An arginine on one helix of the target, a Roadblock/LAMTOR2 domain-containing protein from Kribbella, sits among acidic and aromatic side chains from the light chain of the starting antibody Fv. All structures here are computed, and each effect on binding is a prediction drawn from the modelled interface, with nothing measured.

Target sequence: MSAESFTPYIGDTATVRNLLDAKLRSITGVTGLLLAGADGRPVAHVLDPEQANAAAAVCAASVSLGQRLADFVGPGRLSELTVRSPDGYVLLYAVGDRHVLMIMTVASANIARIHLACRDLRQELTGETVPDPTEPD

Starting design: VH: EVKLQESGPSLVKPSQTLSLTCSVTGDSVKFVKSSWIRQFPGNRLEYMGFVAIEDKIAYNPSLKSRISITRDTSKNQYYLDLNSVTTEDTAVYYCANGLMKYWGQGTTVTVSS VL: DIELTQSPATLSVTPGNSVSISCRASQSVTAFDGDNYLFWYQQKSHESPRLLIKYANELLSGIPSRFSGSGSGTDFTLSINSVETEDLAVYFCQQKYKRIATFGGGTKLEIK

Backbone model:
């Protein structure tokens, strides 16, 4: 009898958190991670639990307002939003149509490595490339 | 560690439906793109389709009238149904995760009378 | 549908020599972000495909440095410097530019 068994499924939140940790946590300067729905609900995070609900709500609101700004330049869906302050960055990346990834960093963080990790996550979660608005399906 | 394992019948008769299961640990089939790929005799690989975050589904147009990919997020499994099979559907069937870094071992399915 | 044409179909090489495998796409696989959505796989006998290179030129962790990838747009190359006997395999390119990926026909590398 083969005694090989799968590790018991640990649930969606823990699995997504482990994925975020594996892809993003080790990048120098990353201080917080959150995947949230456009409805303002957190899916997974590496934040204080008290911060997670507020961050998810603000993240969803920020993407909604960012899309309204992006509408001034064209019909394309918002892809990314960057908030820069003297203390660091908050980076928001669209994931599919109804999710957003929030990454919090110190000011000296390696933004280019974060962008590459997010490209991988977009492919891993959705399989989408950056949309060409003129290209049919 | 991500693991994928295919299961299902090794022999299917023509005109029947081929049904396969992929069991996944280490990734969430609710959030991570979950793919089916097959390899014909002679090594040719064909990407069949996926199910992904937000219930997104896409199928290879060559299969679109015969293929269905579904999932059960409570079991962390996803499924392939291929209808009206012929001997040309004889292949090794693989499941694979998002970036296709992790693949199952593959399951050989023979379509024969 | 993006067709990928690999050449040659078969290579035979003495260990220590270098080889190159070509993959040509029927249309560009470069996205608006500038990345090339072209991937390379190795498949040894009786094994699942193994991802070697992502985005045309990014070697996965754990893959030997003798493997490298290059190219953009429609023309791509996998190079193996100083081939080793363990490199006996079939090599595939794959595009992920479209939602439905496609694979090249494969290149069989034989070791003399």
């Amino acid at each position: 009898m083969s005694a090989e068994s799968f590790t018991p499924y640990i649930g969606d939140t823990a699995t997504v958190r482990n994925l975020l940790d594996a892809k993003l946590r080790s990048i120098t300067g990353v201080t917080g991670l959150l995947l949230a729905g456009a409805d303002g609900r957190p899916v997974a995070h590496v934040l204080d639990p008290e911060q997670a609900n507020a961050a998810a709500a603000v993240c969803a609101a920020s993407v909604s307002l960012g899309q309204r700004l992006a509408d001034f330049v064209g019909p394309g869906r918002l892809s990314e939003l960057t908030v820069r302050s003297p203390d660091g960055y908050v980076l928001l990346y669209a994931v599919g149509d109804r999710h957003v990834l929030m990454i919090m960093t110190v000011a000296s963080a390696n933004i280019a490595r974060i962008h590459l990790a997010c490209r991988d996550l977009r492919q891993e979660l959705t399989g989408e490339t950056v949309p060409d608005p003129t290209e049919p399906d | 560690e991500v693991k994928l394992q295919e299961s299902g019948p090794s022999l299917v008769k023509p005109s029947q439906t081929l049904s396969l299961t992929c069991s996944v640990t280490g990734d969430s089939v609710k959030f991570v793109k979950s793919s089916w790929i097959r390899q014909f005799p002679g090594n040719r690989l064909e990407y069949m389709g996926f199910v992904a975050i937000e219930d997104k589904i896409a199928y290879n147009p060559s299969l679109k009238s015969r293929i269905s990919i579904t999932r059960d997020t409570s079991k962390n499994q996803y499924y392939l149904d291929l209808n009206s099979v012929t001997t040309e559907d004889t292949a090794v069937y693989y499941c694979a995760n998002g970036l296709m870094k992790y693949w199952g071992q593959g399951t050989t399915v023979t379509v024969s009378s | 549908d993006i067709e990928l044409t690999q050449s040659p179909a078969t290579l035979s090489v003495t260990p220590g020599n270098s080889v190159s495998i070509s993959c040509r796409a029927s249309q560009s696989v470069t996205a608006f972000d500038g990345d090339n959505y072209l991937f390379w796989y190795q498949q040894k006998s009786h094994e699942s495909p193994r991802l070697l290179i992502k985005y045309a030129n990014e070697l996965l962790s754990g893959i030997p440095s003798r493997f490298s990838g290059s190219g953009s747009g429609t023309d791509f190359t996998l190079s193996i410097n100083s081939v080793e006997t363990e490199d006996l395999a079939v090599y595939f390119c794959q595009q992920k530019y479209k939602r439905i990926a496609t694979f090249g026909g494969g290149t069989k590398l034989e070791i003399k």

H: and L: mark the binder's heavy and light chains, and residues without a prefix belong to the target. Numbering is sequential along each chain. Each step mutates the working design, meaning the best so far, and is compared with it.

## Step 1: H:I53Y + H:L99R

My guess from the prediction is that H:I53Y + H:L99R greatly weakens binding. In the working design, H:Ile53 in CDR-H2 rests against His99 and Thr126, while H:Leu99 in CDR-H3 lies along the helix bearing Asp120, Gln123 and Glu124. The variant cannot be placed reliably and is dropped. Larger, more polar side chains may fit poorly here, despite the acids near the new arginine.

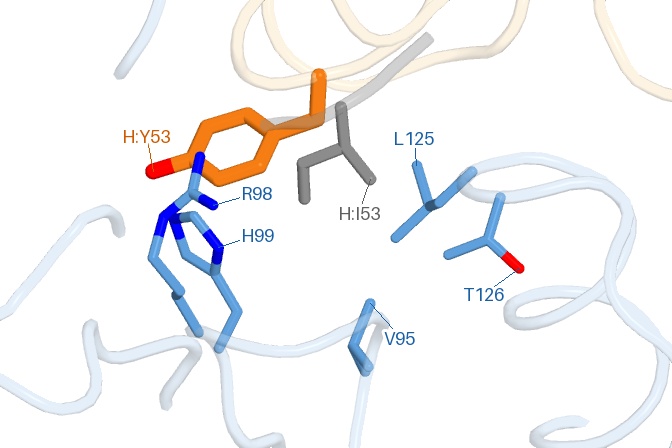
H:I53Y laid onto the earlier pose near His99, Leu125 and Thr126, with the old side chain gray, the new one orange and target residues blue. These views use one predicted model apiece and draw its polar contacts as dashes; some don't hold up in repeat predictions, and the text doesn't count them.

## Step 2: H:S28E + H:G98H

Quick pass on H:S28E + H:G98H: it seems to hurt predicted binding badly. H:Ser28 in CDR-H1 hydrogen-bonds to Asp12 and touches Thr15, and H:Gly98 in CDR-H3 only grazes Gln123 and Glu124. No dependable pose emerges, and neither mutation is kept. Glutamate could repel Asp12, or histidine could lack room.

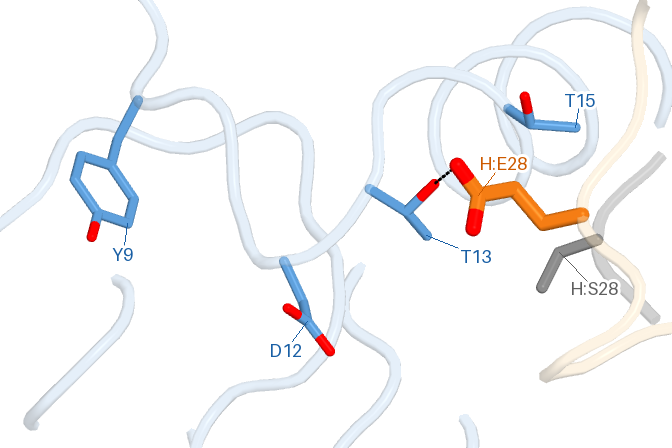
H:S28E beside Tyr9, Asp12, Thr13 and Thr15.

## Step 3: L:F32L + L:Y55W

Taken as a pair, L:F32L + L:Y55W appears about binding-neutral in the model. In CDR-L2, tryptophan keeps the tyrosine's contact with Arg119 and hydrogen bond to Asp120, and also reaches Gln123. In CDR-L1, leucine gives up the phenylalanine's packing against Asp132 and Pro133. Among other shifts, L:Arg99 gains a salt bridge to Glu128 and L:Asp33 leaves Val130. Gains and losses may cancel, and the working design stays as it is.

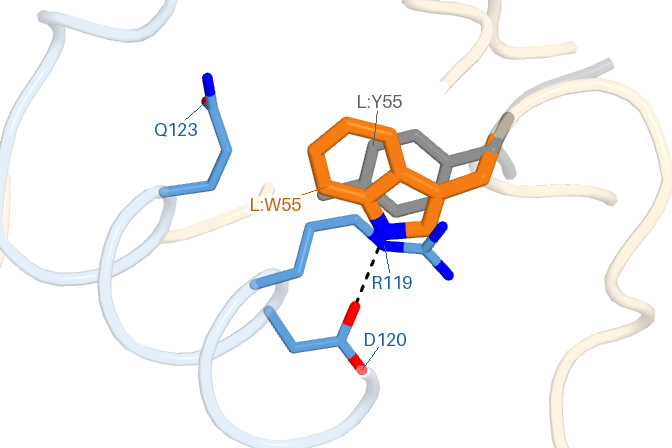
L:Y55W with Arg119, Asp120 and Gln123.

## Step 4: H:G26F + L:K54S

Once H:G26F + L:K54S is made, the predicted interaction is severely undermined. H:Gly26 in CDR-H1 just brushes Thr15, while the framework residue L:Lys54 forms a salt bridge with Asp120. The variant's position is uncertain, and it is set aside. Serine cannot replace that charge pair, though a bulky ring in place of glycine could also distort CDR-H1.

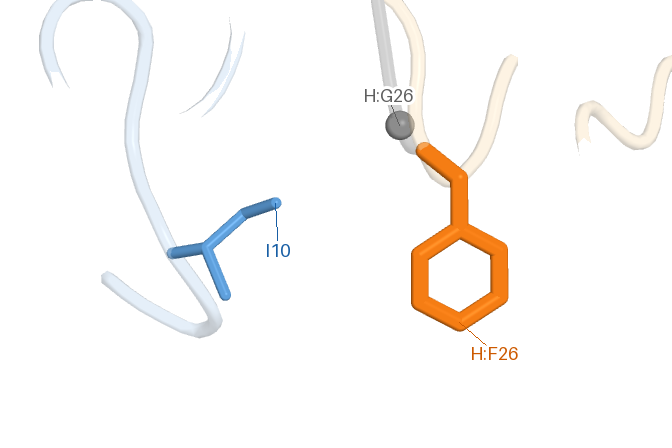
H:G26F near Ile10.

## Step 5: H:E54V + H:L99R

My reading is that H:E54V + H:L99R sharply weakens computed binding. H:Glu54 in CDR-H2 nestles against the stretch from Gly96 to His99, hydrogen-bonding to the backbone of Asp97, Arg98 and His99. Backbone amides suit a carboxylate, which may offset the like charge of Asp97, and valine's side chain cannot make such bonds. The variant has no reliable pose and is discarded, but H:L99R, shared with step 1, could equally be responsible.

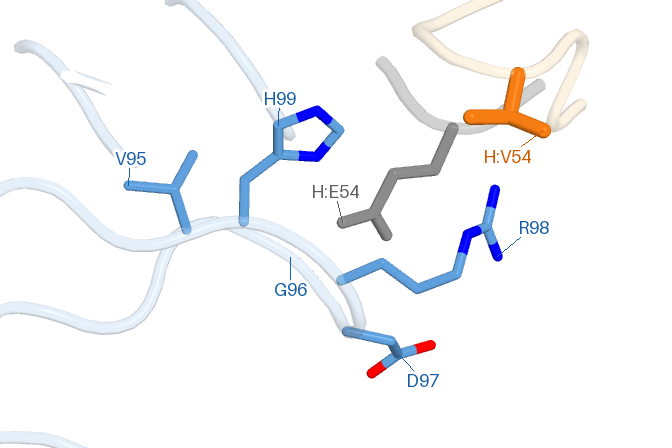
H:E54V laid onto the earlier pose beside Gly96, Asp97, Arg98 and His99.

## Step 6: L:D33L + L:K54N

At a glance, L:D33L + L:K54N seems to hurt modelled binding heavily. L:Asp33 in CDR-L1 touches Val130, a plausible partner for leucine, but the variant docks too uncertainly to show such a contact and is not kept. As in step 4, the lysine paired with Asp120 is gone, which suggests that its charge matters without isolating it.

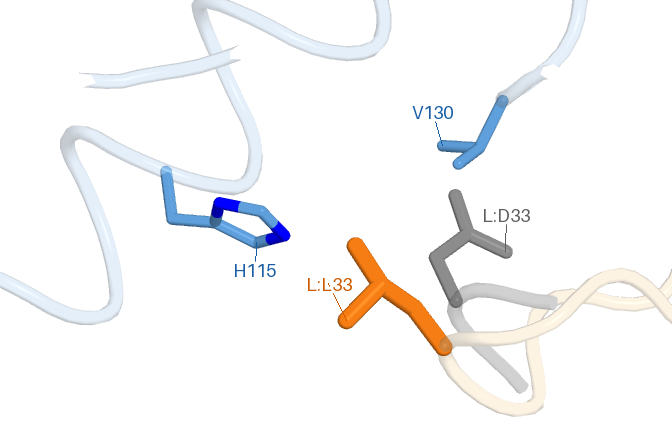
L:D33L laid onto the earlier pose near His115 and Val130.

## Step 7: H:S28L + H:K56S

Taken together, H:S28L + H:K56S appears to disfavor binding in the prediction. The mutations remove the hydroxyl that bonds to Asp12 and the CDR-H2 lysine that pairs with Asp97. Either loss could explain the decline, though there is no trustworthy pose to check. The starting design remains in place.

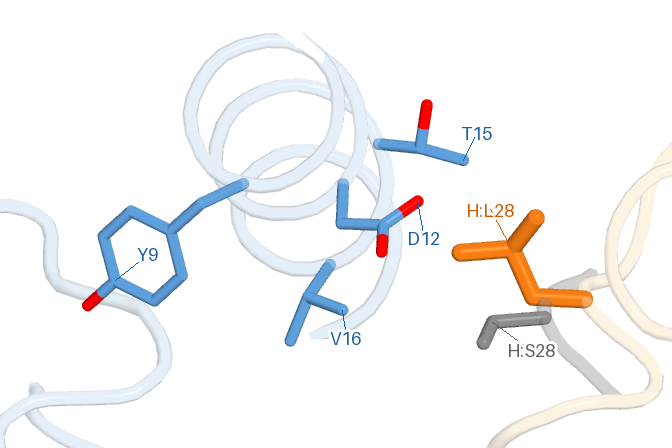
H:S28L among Tyr9, Asp12, Thr15 and Val16.

## Step 8: L:Y37N + L:R99N

With L:Y37N + L:R99N in place, the computed interaction is undermined. L:Tyr37 in CDR-L1 lies against Gln123 and Thr129, whereas L:Arg99 in CDR-L3 has no consistent partner. Losing the ring's packing is the simpler explanation, but the variant's placement is unresolved. Both mutations are dropped.

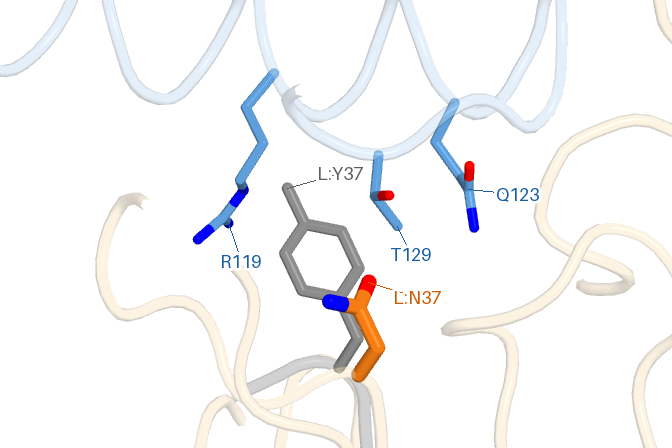
L:Y37N with Arg119, Gln123 and Thr129.

## Step 9: H:K30R + L:K98N

My guess is that H:K30R + L:K98N strengthens binding, going by the model. H:Lys30 in CDR-H1 merely touches Asp12, while arginine keeps that contact and adds a salt bridge, perhaps because its broad guanidinium meets the carboxylate more easily. In CDR-L3, L:Lys98 skims Pro136, and asparagine makes no lasting contact. Some CDR-L1 packing against Arg119, Val130 and Asp132 is lost. The salt bridge is a plausible but untested cause of the gain, and both mutations enter the working design.

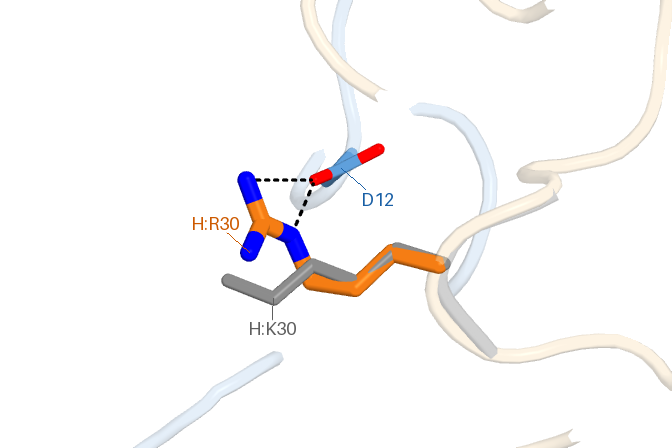
H:K30R next to Asp12.

## Step 10: H:R30Y + L:Y37Q

Quick pass on H:R30Y + L:Y37Q: predicted binding seems to suffer greatly. Tyrosine cannot keep the salt bridge to Asp12, and glutamine removes the ring lying against Gln123 and Thr129, as asparagine does in step 8. Either or both may matter. The variant finds no convincing pose and is left behind.

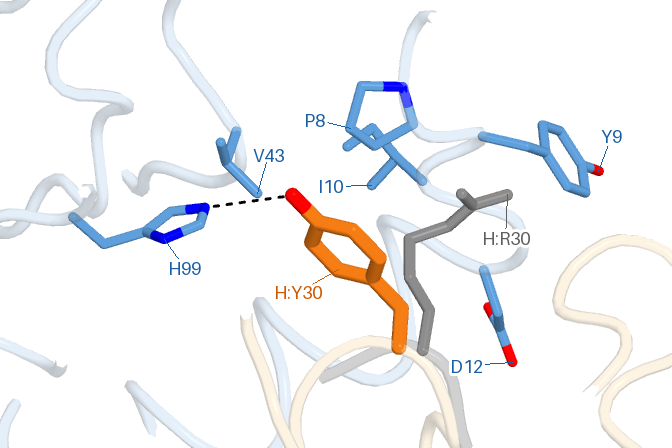
H:R30Y near Tyr9, Asp12, Val43 and His99.

## Step 11: H:S28R + H:G98R

Taken as a pair, H:S28R + H:G98R appears to strongly disfavor modelled binding. Arginines might seem suited to nearby Asp12 and Glu124, yet the variant cannot be positioned with confidence and is rejected. Every replacement tried for H:Ser28 or H:Gly98 is larger than the original, so space may count for more than charge at one or both positions.

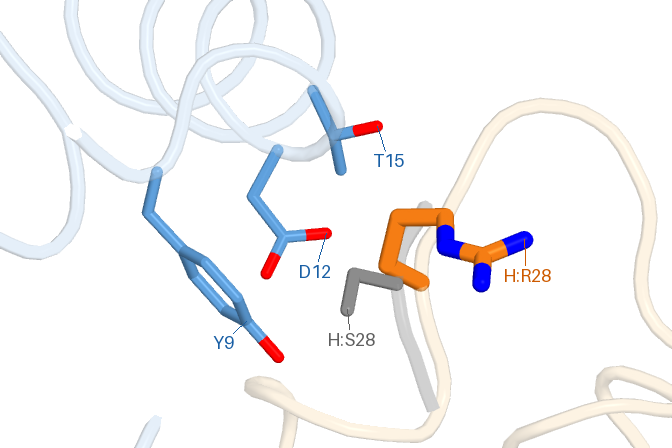
H:S28R beside Tyr9, Asp12 and Thr15.

## Step 12: L:F32P + L:Y55W

Once L:F32P + L:Y55W is made, the predicted interaction is strengthened. In the current working design, L:Tyr55 contacts only Arg119. Tryptophan covers Gln123 as well and hydrogen-bonds to Asp120, while L:Lys54 gains packing against that aspartate. L:Phe32 by now rests on Val130, which proline scarcely reaches. Tryptophan makes the same contacts in step 3 without a net gain, so proline's effect on loop shape, or the changed background, may contribute. Both mutations are carried forward.

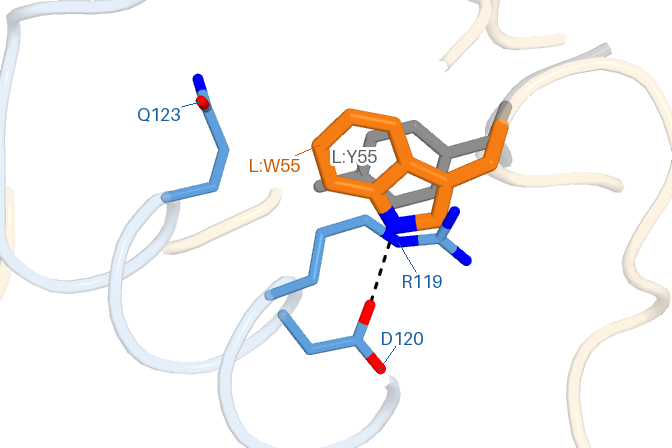
L:Y55W alongside Arg119, Asp120 and Gln123.

## Step 13: H:M100Q + L:K96R

I expect from the model that H:M100Q + L:K96R strengthens binding. L:Lys96 in CDR-L3 is only marginally in touch with Gln123 and Thr129. Arginine hydrogen-bonds to Gln123 and, through its backbone, to Thr129, which may account for the gain. Neither H:Met100 nor H:Gln100 in CDR-H3 holds a target contact, so contacts cannot explain any effect there. Both mutations are kept.

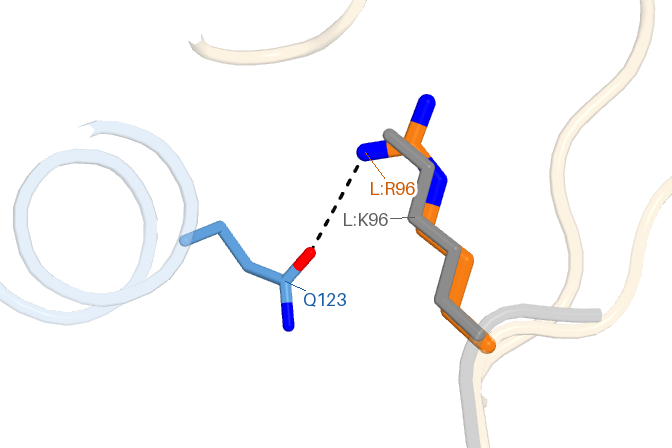
L:K96R next to Gln123.

## Step 14: L:R96S + L:Y97M

On a quick pass, L:R96S + L:Y97M seems to hurt predicted binding. Serine loses the arginine's hydrogen bonds to Gln123 and Thr129. Methionine still touches Val130 but lacks the backbone hydrogen bond that L:Tyr97 makes to Thr129. CDR-L3 probably sits less securely against the target, and the pair is not adopted.

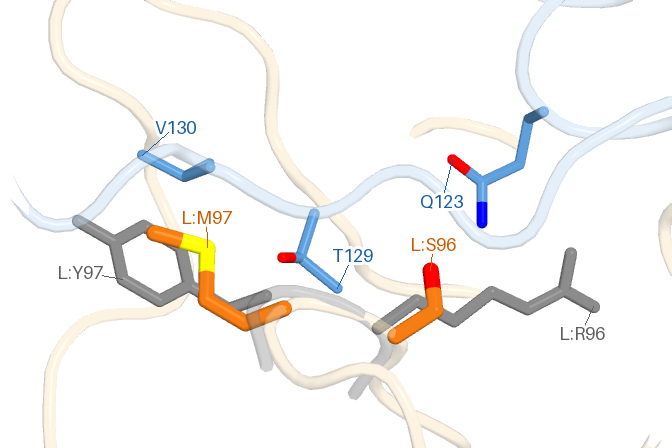
L:R96S + L:Y97M with Gln123, Thr129 and Val130.

## The resulting design

The best design is that of step 13, carrying H:K30R + H:M100Q + L:F32P + L:Y55W + L:K96R + L:K98N. It is predicted to bind far better than the start, with a confidently modelled interface.

Final sequence: VH: EVKLQESGPSLVKPSQTLSLTCSVTGDSVRFVKSSWIRQFPGNRLEYMGFVAIEDKIAYNPSLKSRISITRDTSKNQYYLDLNSVTTEDTAVYYCANGLQKYWGQGTTVTVSS VL: DIELTQSPATLSVTPGNSVSISCRASQSVTAPDGDNYLFWYQQKSHESPRLLIKWANELLSGIPSRFSGSGSGTDFTLSINSVETEDLAVYFCQQRYNRIATFGGGTKLEIK

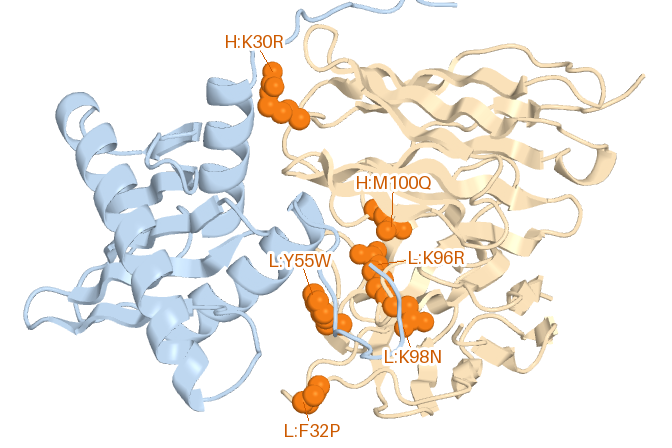
The final complex, with the target pale blue, the binder pale orange and side chains that differ from the start as orange spheres.

## What this target wants

At the helix bearing Arg119 and Asp120, the predictions favor complementary charges with packing alongside. L:Asp35 and L:Glu58 pair with Arg119, L:Lys54 pairs with Asp120, and aromatic L:Trp55 and aliphatic H:Leu99 cover the helix. Nearby, they favor a long hydrogen-bond donor, L:Arg96, for Gln123, and the rings of L:Tyr37 and L:Tyr97 against Val130.

Around Asp12, the favored arrangement is small, polar H:Ser28 and positive H:Arg30, with hydrophobic H:Phe31 against Val16 and Val43. In CDR-H2, H:Ile53 supplies packing, H:Glu54 bonds to the target's backbone, and H:Lys56 pairs with Asp97.

The predictions disfavor variants that enlarge H:Gly26, H:Ser28, H:Ile53 or H:Gly98, put arginine in place of H:Leu99, remove the ring of L:Tyr37, or neutralize H:Arg30, H:Glu54, H:Lys56, L:Lys54 or L:Arg96. Because the mutations come in pairs, each single-position preference remains an inference.